# Substitutions in a nanobody against a bacterial HTH protein

The target was a bacterial HTH cro/C1-type domain-containing protein.

Target sequence: MNYSYTTRNITYMQQKTYDNSIKFGKRVKELRLKSCKSLNNFVMTRGGLSTATWSRIENGVNDIKLSTIIKVAALLNISVGQLMKDIDFDYSIDE

Starting nanobody, numbered sequentially along the chain: DVQLQASGGGSVQAGGSLRLSCVASQNISLMDAVGWYRQVPGSQRERVALIVDDNTDYAGSVEGRFTISRDNAKNSIYLQMNNLKPEDSAVYYCRALTKRVYWGQGTQVTVSS

Here is the predicted structure of the unmutated complex.
Amino acid sequence: MNYSYTTRNITYMQQKTYDNSIKFGKRVKELRLKSCKSLNNFVMTRGGLSTATWSRIENGVNDIKLSTIIKVAALLNISVGQLMKDIDFDYSIDE
Amino acid sequence: DVQLQASGGGSVQAGGSLRLSCVASQNISLMDAVGWYRQVPGSQRERVALIVDDNTDYAGSVEGRFTISRDNAKNSIYLQMNNLKPEDSAVYYCRALTKRVYWGQGTQVTVSS
């Protein structure tokens, strides 16, 4: 088994995901700021996610699950399509 | 295109401190993210510290010991590394994310027991 090669490819794909998570997070922050300048006030009035979790989403520090994307859209009171609009994702594929 | 010039590496004994600097050729406030990564031979580069807007994030292994900062007037990004450990020895790279990814050249950090 070529474990080293497989591990390298997984790590590389995680790096691309984190870059895309950063781009997504900036869109989330942009939309949240249009609704409420204070993250704490936004979280306290909308609920659903903790301040820490919301902050990590806005900063793109981790990969994001589809269920979380849907919840973010719901808390922003927009569709997933509106949430994702015009994000300049990196669509590159390995090799 | 963005050019990144990293410096400040060197040799230090465990418990010591170093400060890395990275100068960007363009306005760093326009970048989606800036950060520091490190790599030991035979391993992948790992993210050490990240700035997105006014927020910072750190790898768990360096949290509380390393501080990332920036100076927009000097187009510079810094990594203050305190209480250094031998496992912090690596080549350190600064990285900027815009529409594309840009890397600085590596700067070696060597921490002796």

All structures, and every judgment of whether binding rose, fell or held, were computed rather than measured.

## 1. Aspartate 32 to tyrosine

The binder's Asp32, in CDR1, had no assignable contacts because the starting design could not be placed reliably on the target. Predicted binding verdict for tyrosine: improved.

Tyr32 lay against target Lys23, suggesting that a ring suited the lysine's hydrocarbon stem. This variant became the template, the best design so far and the basis for further substitutions.

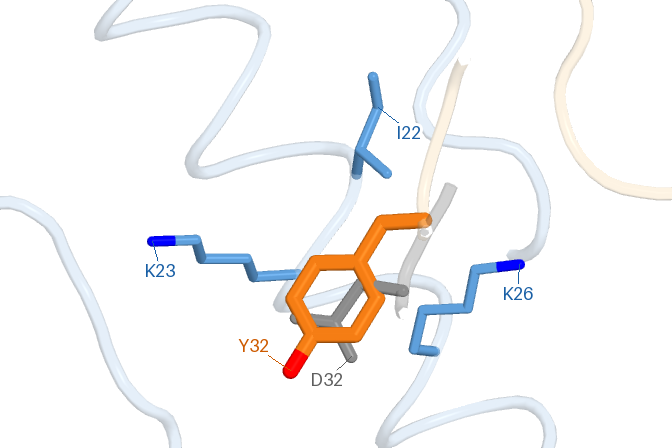
Aspartate 32 (gray) to tyrosine (orange), with target Ile22, Lys23 and Lys26 (blue). Only one of the repeated predictions is pictured each time, with dashes for its possible hydrogen bonds; the text follows the consensus of the predictions, so the two can differ.

## 2. Aspartate 57 to methionine

In the binder's CDR2, Asp57 only grazed target Tyr5. Methionine seemed to enhance predicted affinity and was carried forward.

Met57 nestled against target Tyr5, Thr7, Asn59 and Val61, probably filling a partly nonpolar patch ill suited to a charge. The binder also gained a hydrogen bond from its Tyr58 backbone to target Thr7, and its Leu97 met target Lys23.

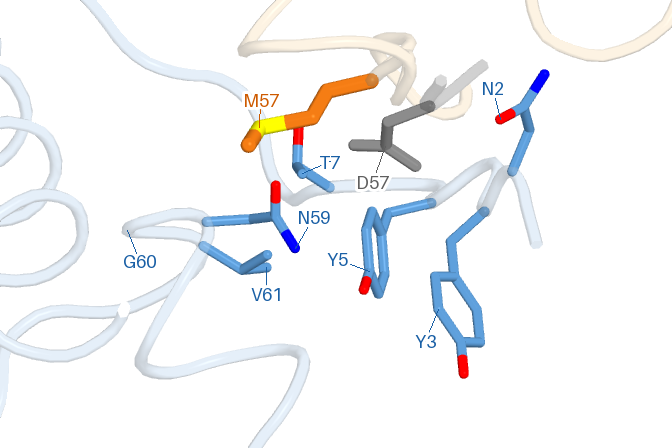
Aspartate 57 to methionine, with target Tyr5, Thr7, Asn59 and Val61.

## 3. Methionine 57 to phenylalanine

The template's Met57 spanned target Tyr5, Thr7, Asn59 and Val61. With phenylalanine installed, the nanobody was expected to prove a far inferior binder, so methionine stayed.

The ring missed Thr7. Farther away, binder Gln44 came off target Thr11 and Met13, and binder Arg45 lost its backbone hydrogen bond with target Tyr12. A rigid ring may have changed how the whole binder sat.

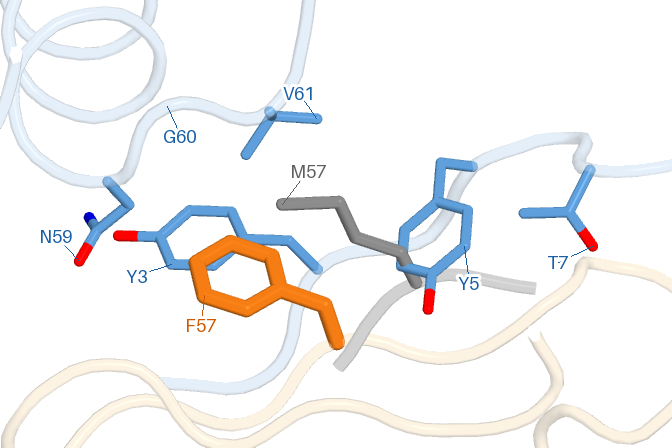
Methionine 57 to phenylalanine, with target Tyr5, Thr7, Asn59 and Val61.

## 4. Tyrosine 58 to valine

Binder Tyr58, in CDR2, paired backbone to backbone with target Tyr5 and Thr7. By the model's reckoning, the valine variant bound about as well as the template, which was retained.

Val58 kept the pairing, although an additional hydrogen bond to Thr7 disappeared, as did binder Gln44's contact with target Met13. The main chain apparently mattered more than the ring.

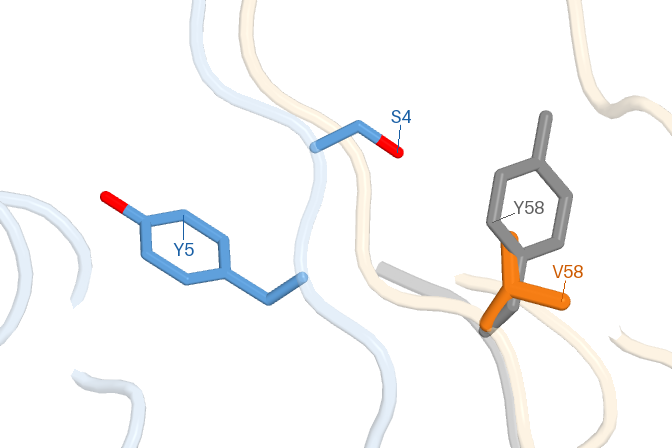
Tyrosine 58 to valine, with target Ser4 and Tyr5.

## 5. Threonine 56 to serine

Binder Thr56, also in CDR2, paired with the backbone of target Tyr3 and Tyr5 and hydrogen-bonded to Ser4. The computed verdict on the serine variant: a roughly equivalent binder. Threonine stayed.

Ser56 preserved the pairing but lost the bond to Ser4, which therefore looked dispensable.

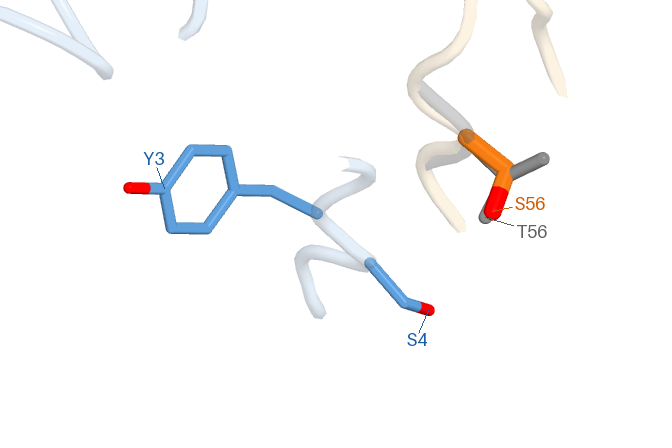
Threonine 56 to serine, with target Tyr3 and Ser4.

## 6. Tyrosine 32 to aspartate, aspartate 54 to glutamate, methionine 57 to phenylalanine

In the template, Tyr32 touched target Lys23 and Lys26 and hydrogen-bonded to Asp88. CDR2's Asp54 brushed target Asn2 and Tyr3, while Met57 filled its patch. Predicted binding verdict for the trio: greatly worsened. None was kept.

The binder shifted: Asp32 held only target Lys26, Glu54 formed a salt bridge with target Lys29, and Phe57 traded target Thr7 for Tyr3. Framework contacts with target Tyr12, Met13 and Gln15 were lost. Phenylalanine had already hurt alone, but the others' shares could not be separated.

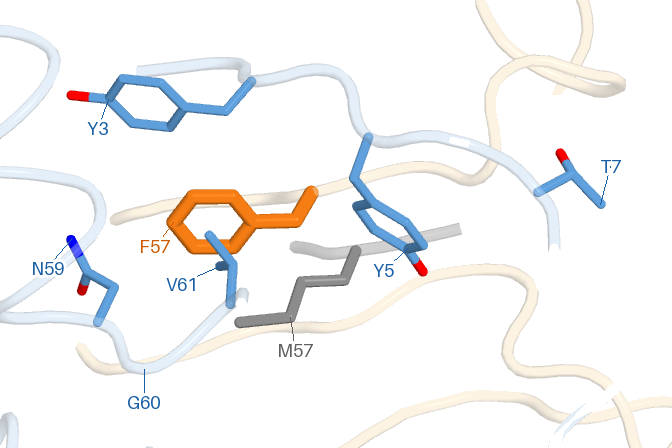
Methionine 57 to phenylalanine, with target Tyr3, Tyr5, Thr7, Asn59 and Val61.

## 7. Asparagine 55 to arginine

CDR2's Asn55 rested against target Tyr3 and Asn59, hydrogen-bonding to Asn59 and to the Tyr3 backbone. Arginine seemed to diminish predicted affinity sharply and was dropped.

Arg55 touched target Tyr5 and Asn59 and bonded to target Ser55, but both original hydrogen bonds vanished. Binder Tyr32 also lost its bond to target Asp88. The short amide probably bridged two target segments in a way the long cation could not.

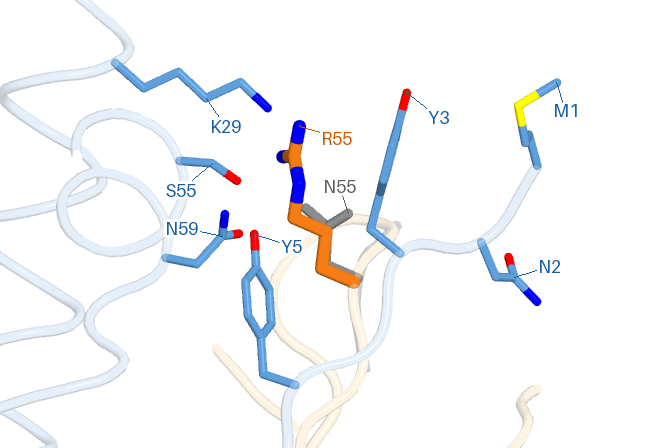
Asparagine 55 to arginine, with target Tyr3, Tyr5, Ser55 and Asn59.

## 8. Aspartate 54 to serine, methionine 57 to serine, threonine 98 to glutamine

Binder Asp54 skimmed target Asn2 and Tyr3, Met57 covered its patch, and CDR3's Thr98 grazed target Lys23. With all three substitutions installed, the nanobody was predicted to be an inferior binder, and the template stood.

Ser54 hydrogen-bonded to target Asn2 and Gln98 remained peripheral, while Ser57 reached only target Tyr5. Lost packing at 57 was a plausible cause, though it was not isolated.

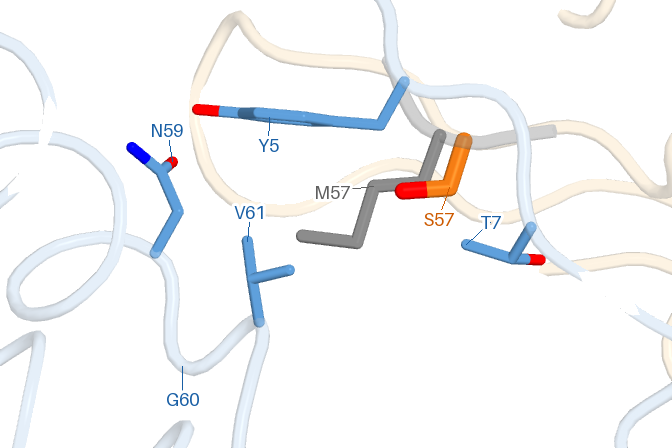
Methionine 57 to serine, with target Tyr5, Thr7, Asn59 and Val61.

## 9. Asparagine 55 to glutamate

Binder Asn55 linked target Tyr3 and Asn59. By the model's reckoning, the glutamate variant bound far more weakly than the template, and it was set aside.

Glu55 still touched both but hydrogen-bonded to the backbone of target Met1 instead. Despite new contacts elsewhere, bonds to target Asp88 and Tyr12 broke. Like arginine, glutamate seemed unable to reproduce the bridge made by a compact amide, which both donates and accepts hydrogen bonds.

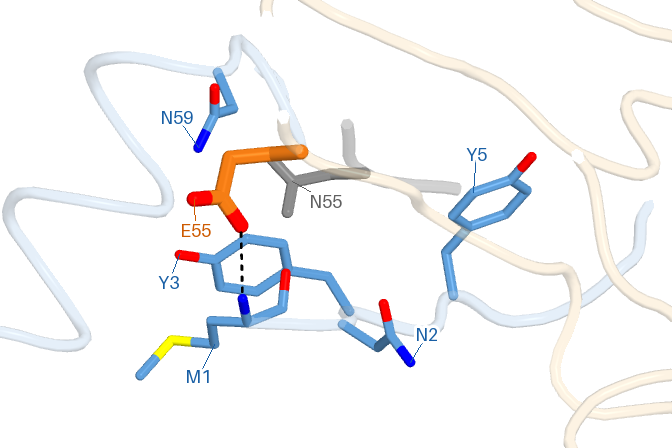
Asparagine 55 to glutamate, with target Met1, Tyr3 and Asn59.

## 10. Serine 29 to glutamate, arginine 95 to lysine, arginine 100 to lysine

CDR3's Arg95 formed a salt bridge with target Asp19, whereas Ser29 in CDR1 and Arg100 in CDR3 had no lasting target contacts. The computed verdict on this variant: an improved binder. All three substitutions entered the template.

Lys95 kept the bridge and added a hydrogen bond to target Gln15, and binder Arg45 settled against target Tyr12. Glu29 and Lys100 found no steady partners. A better fit at 95 was thus plausible, but no variant tested it alone.

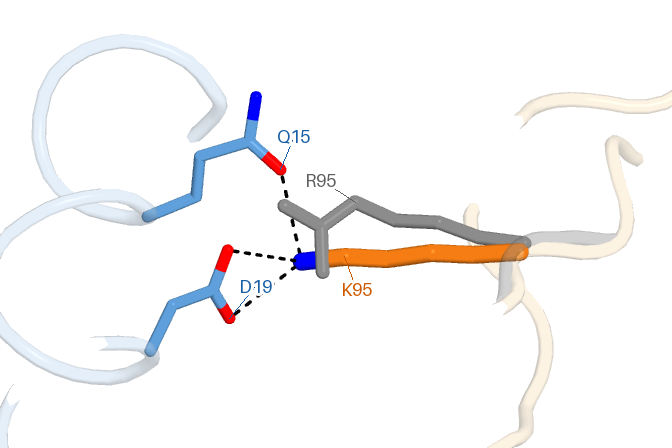
Arginine 95 to lysine, with target Gln15 and Asp19.

## 11. Aspartate 53 to glutamate, threonine 56 to tyrosine, tyrosine 58 to tryptophan

In CDR2, Asp53 formed a salt bridge with target Lys29, while Thr56 and Tyr58 paired with the target's strand. Predicted binding verdict for the combination: worsened. The template was unchanged.

The pairing survived, Glu53 reached both target Lys26 and Lys29, and Trp58 took over the bond to target Ser4. Binder Met57, however, lost target Thr7. Bulkier neighbors may have disturbed it, but the contacts did not clearly explain the decline.

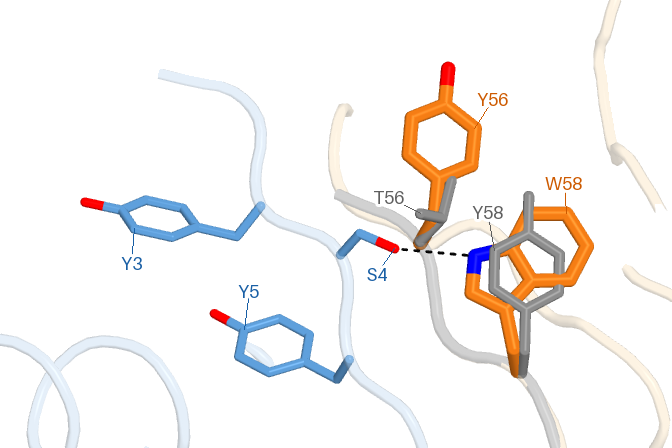
Tyrosine 58 to tryptophan and threonine 56 to tyrosine, with target Tyr3, Ser4 and Tyr5.

## 12. Tyrosine 32 to tryptophan, methionine 57 to isoleucine, tyrosine 58 to aspartate

Binder Tyr32 engaged target Lys23, Lys26 and Asp88, while binder Met57 and Tyr58 lay along target Tyr5 and Thr7. Together, the substitutions seemed to diminish modelled affinity greatly and were discarded.

Trp32 lost target Asp88, Ile57 lost target Asn59, and Asp58 kept its backbone pairing but not the additional bond to target Thr7. Any of these losses might have contributed.

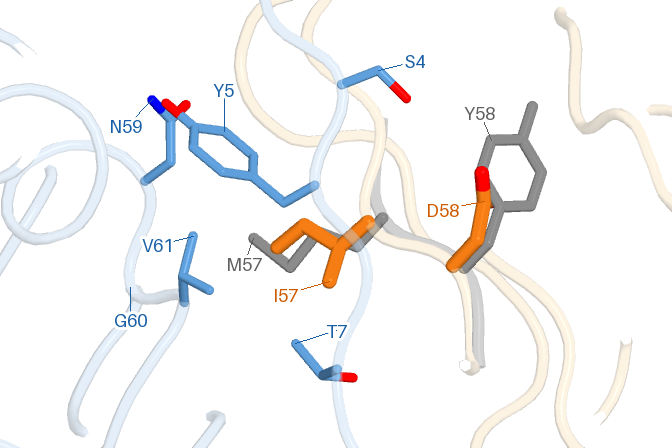
Methionine 57 to isoleucine and tyrosine 58 to aspartate, with target Tyr5, Thr7, Asn59 and Val61.

## 13. Tyrosine 32 to tryptophan, aspartate 53 to tyrosine, threonine 98 to histidine

These binder positions faced target lysines: Tyr32 leaned on Lys23 and Lys26, Asp53 paired with Lys29, and Thr98 brushed Lys23. With the replacements installed, the nanobody was expected to be a far inferior binder, and none was retained.

No reliable placement emerged, so new contacts could not be read. Adding bulk while removing a complementary charge may have been responsible.

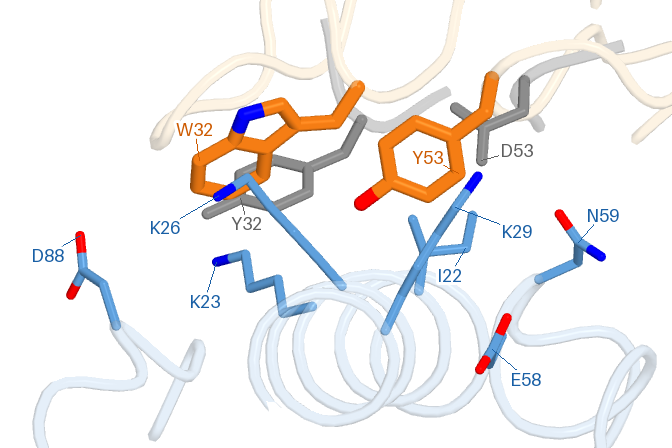
Tyrosine 32 to tryptophan and aspartate 53 to tyrosine, with target Lys23, Lys26, Lys29 and Asp88.

## 14. Alanine 33 to glycine, threonine 56 to alanine, lysine 95 to phenylalanine

CDR1's Ala33 touched target Ile22, binder Thr56 paired with the target's strand, and binder Lys95 held target Gln15 and Asp19. The model rated this variant a much weaker binder than the template, which remained in place.

Its position on the target was again uncertain. Phenylalanine cannot form a salt bridge and glycine removes a packing methyl group, but blame could not be apportioned among the three substitutions.

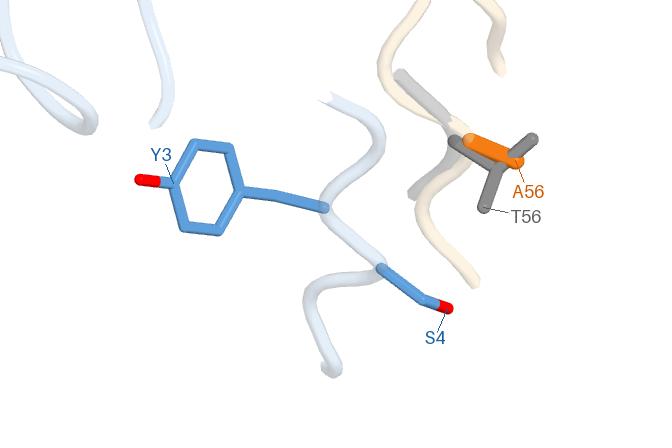
Threonine 56 to alanine, overlaid on the template's pose, with target Tyr3 and Ser4.

## 15. Tyrosine 32 to tryptophan

Binder Tyr32 lay against target Lys23 and Lys26 while hydrogen-bonding to Asp88. The computed verdict on tryptophan alone: a severely impaired binder. Tyrosine stayed.

Trp32 kept both lysines but lost Asp88, and binder Leu97 left target Lys23. A new salt bridge from binder Lys99 to Asp88 evidently did not compensate, suggesting that tyrosine's size and hydroxyl mattered.

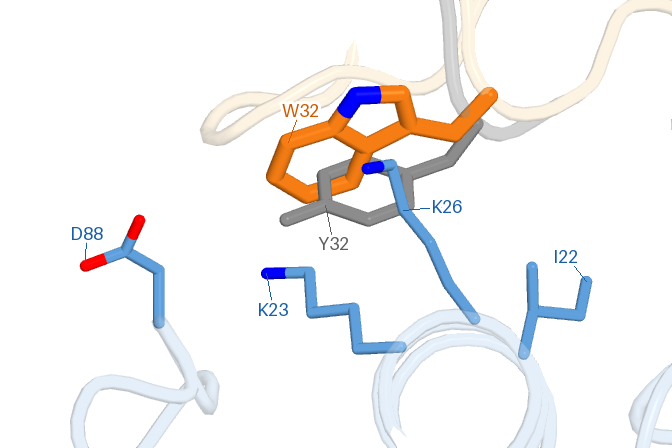
Tyrosine 32 to tryptophan, with target Lys23, Lys26 and Asp88.

## 16. Tyrosine 32 to leucine

The template's Tyr32 connected target Lys23, Lys26 and Asp88. Predicted binding verdict for leucine: greatly worsened. It was not adopted.

Leu32 touched only Lys26, and binder Gln44 and Arg45 lost hydrogen bonds to target Met13 and Tyr12. Hydrophobicity alone apparently could not replace tyrosine's reach and polar tip.

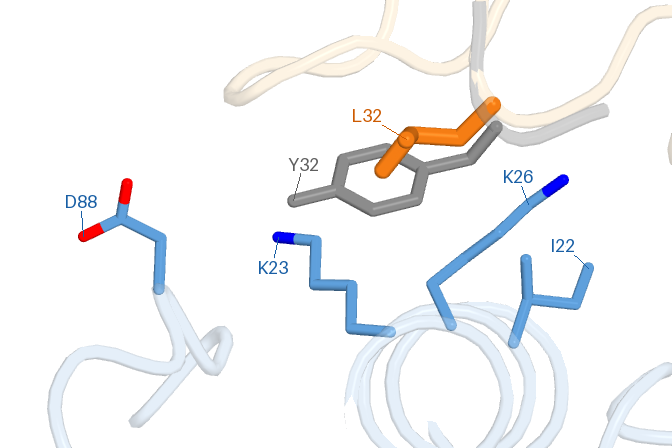
Tyrosine 32 to leucine, with target Lys23, Lys26 and Asp88.

## What the predictions favored

The best design was variant 10, predicted to bind far better than the start, with a confidently modelled interface. It carried serine 29 to glutamate, aspartate 32 to tyrosine, aspartate 57 to methionine, arginine 95 to lysine and arginine 100 to lysine.

Final sequence: DVQLQASGGGSVQAGGSLRLSCVASQNIELMYAVGWYRQVPGSQRERVALIVDDNTMYAGSVEGRFTISRDNAKNSIYLQMNNLKPEDSAVYYCKALTKKVYWGQGTQVTVSS

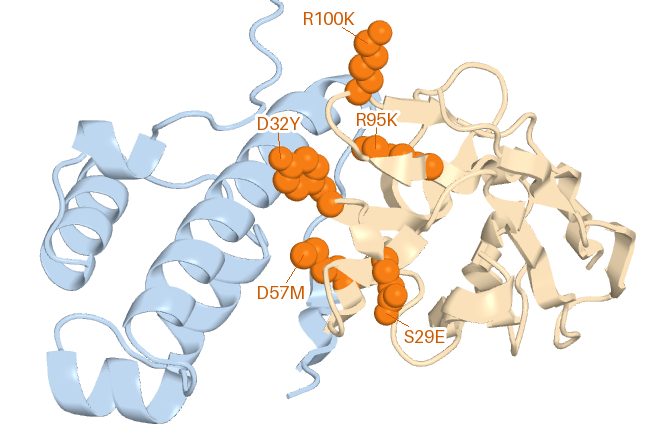
The final complex, with the target pale blue, the binder pale orange and side chains differing from the start as orange spheres.

The predictions favored a binder whose residues 56, 58 and 60 paired by backbone with the target's strand from Tyr3 to Thr7. Serine at 56 and valine at 58 were each tolerated. Other binder positions were more demanding: 32 favored tyrosine, to lie on lysine stems and bond to target Asp88; 55 a short amide, to link target Tyr3 and Asn59; and 57 flexible, nonpolar methionine, to span target Tyr5, Thr7, Asn59 and Val61.

The favored design also set an acid at 53 against target Lys29 and a lysine at 95 against target Asp19, though neither was tested alone. Its Ala33, Val52 and Leu97 covered target Ile22, while framework residues 37, 44, 45, 47 and 103 held the target stretch from Ile10 to Gln15.

The predictions argued against aspartate, tryptophan or leucine at binder position 32, long charged side chains at 55, and phenylalanine or aspartate at 57, even where such residues brought new contacts elsewhere.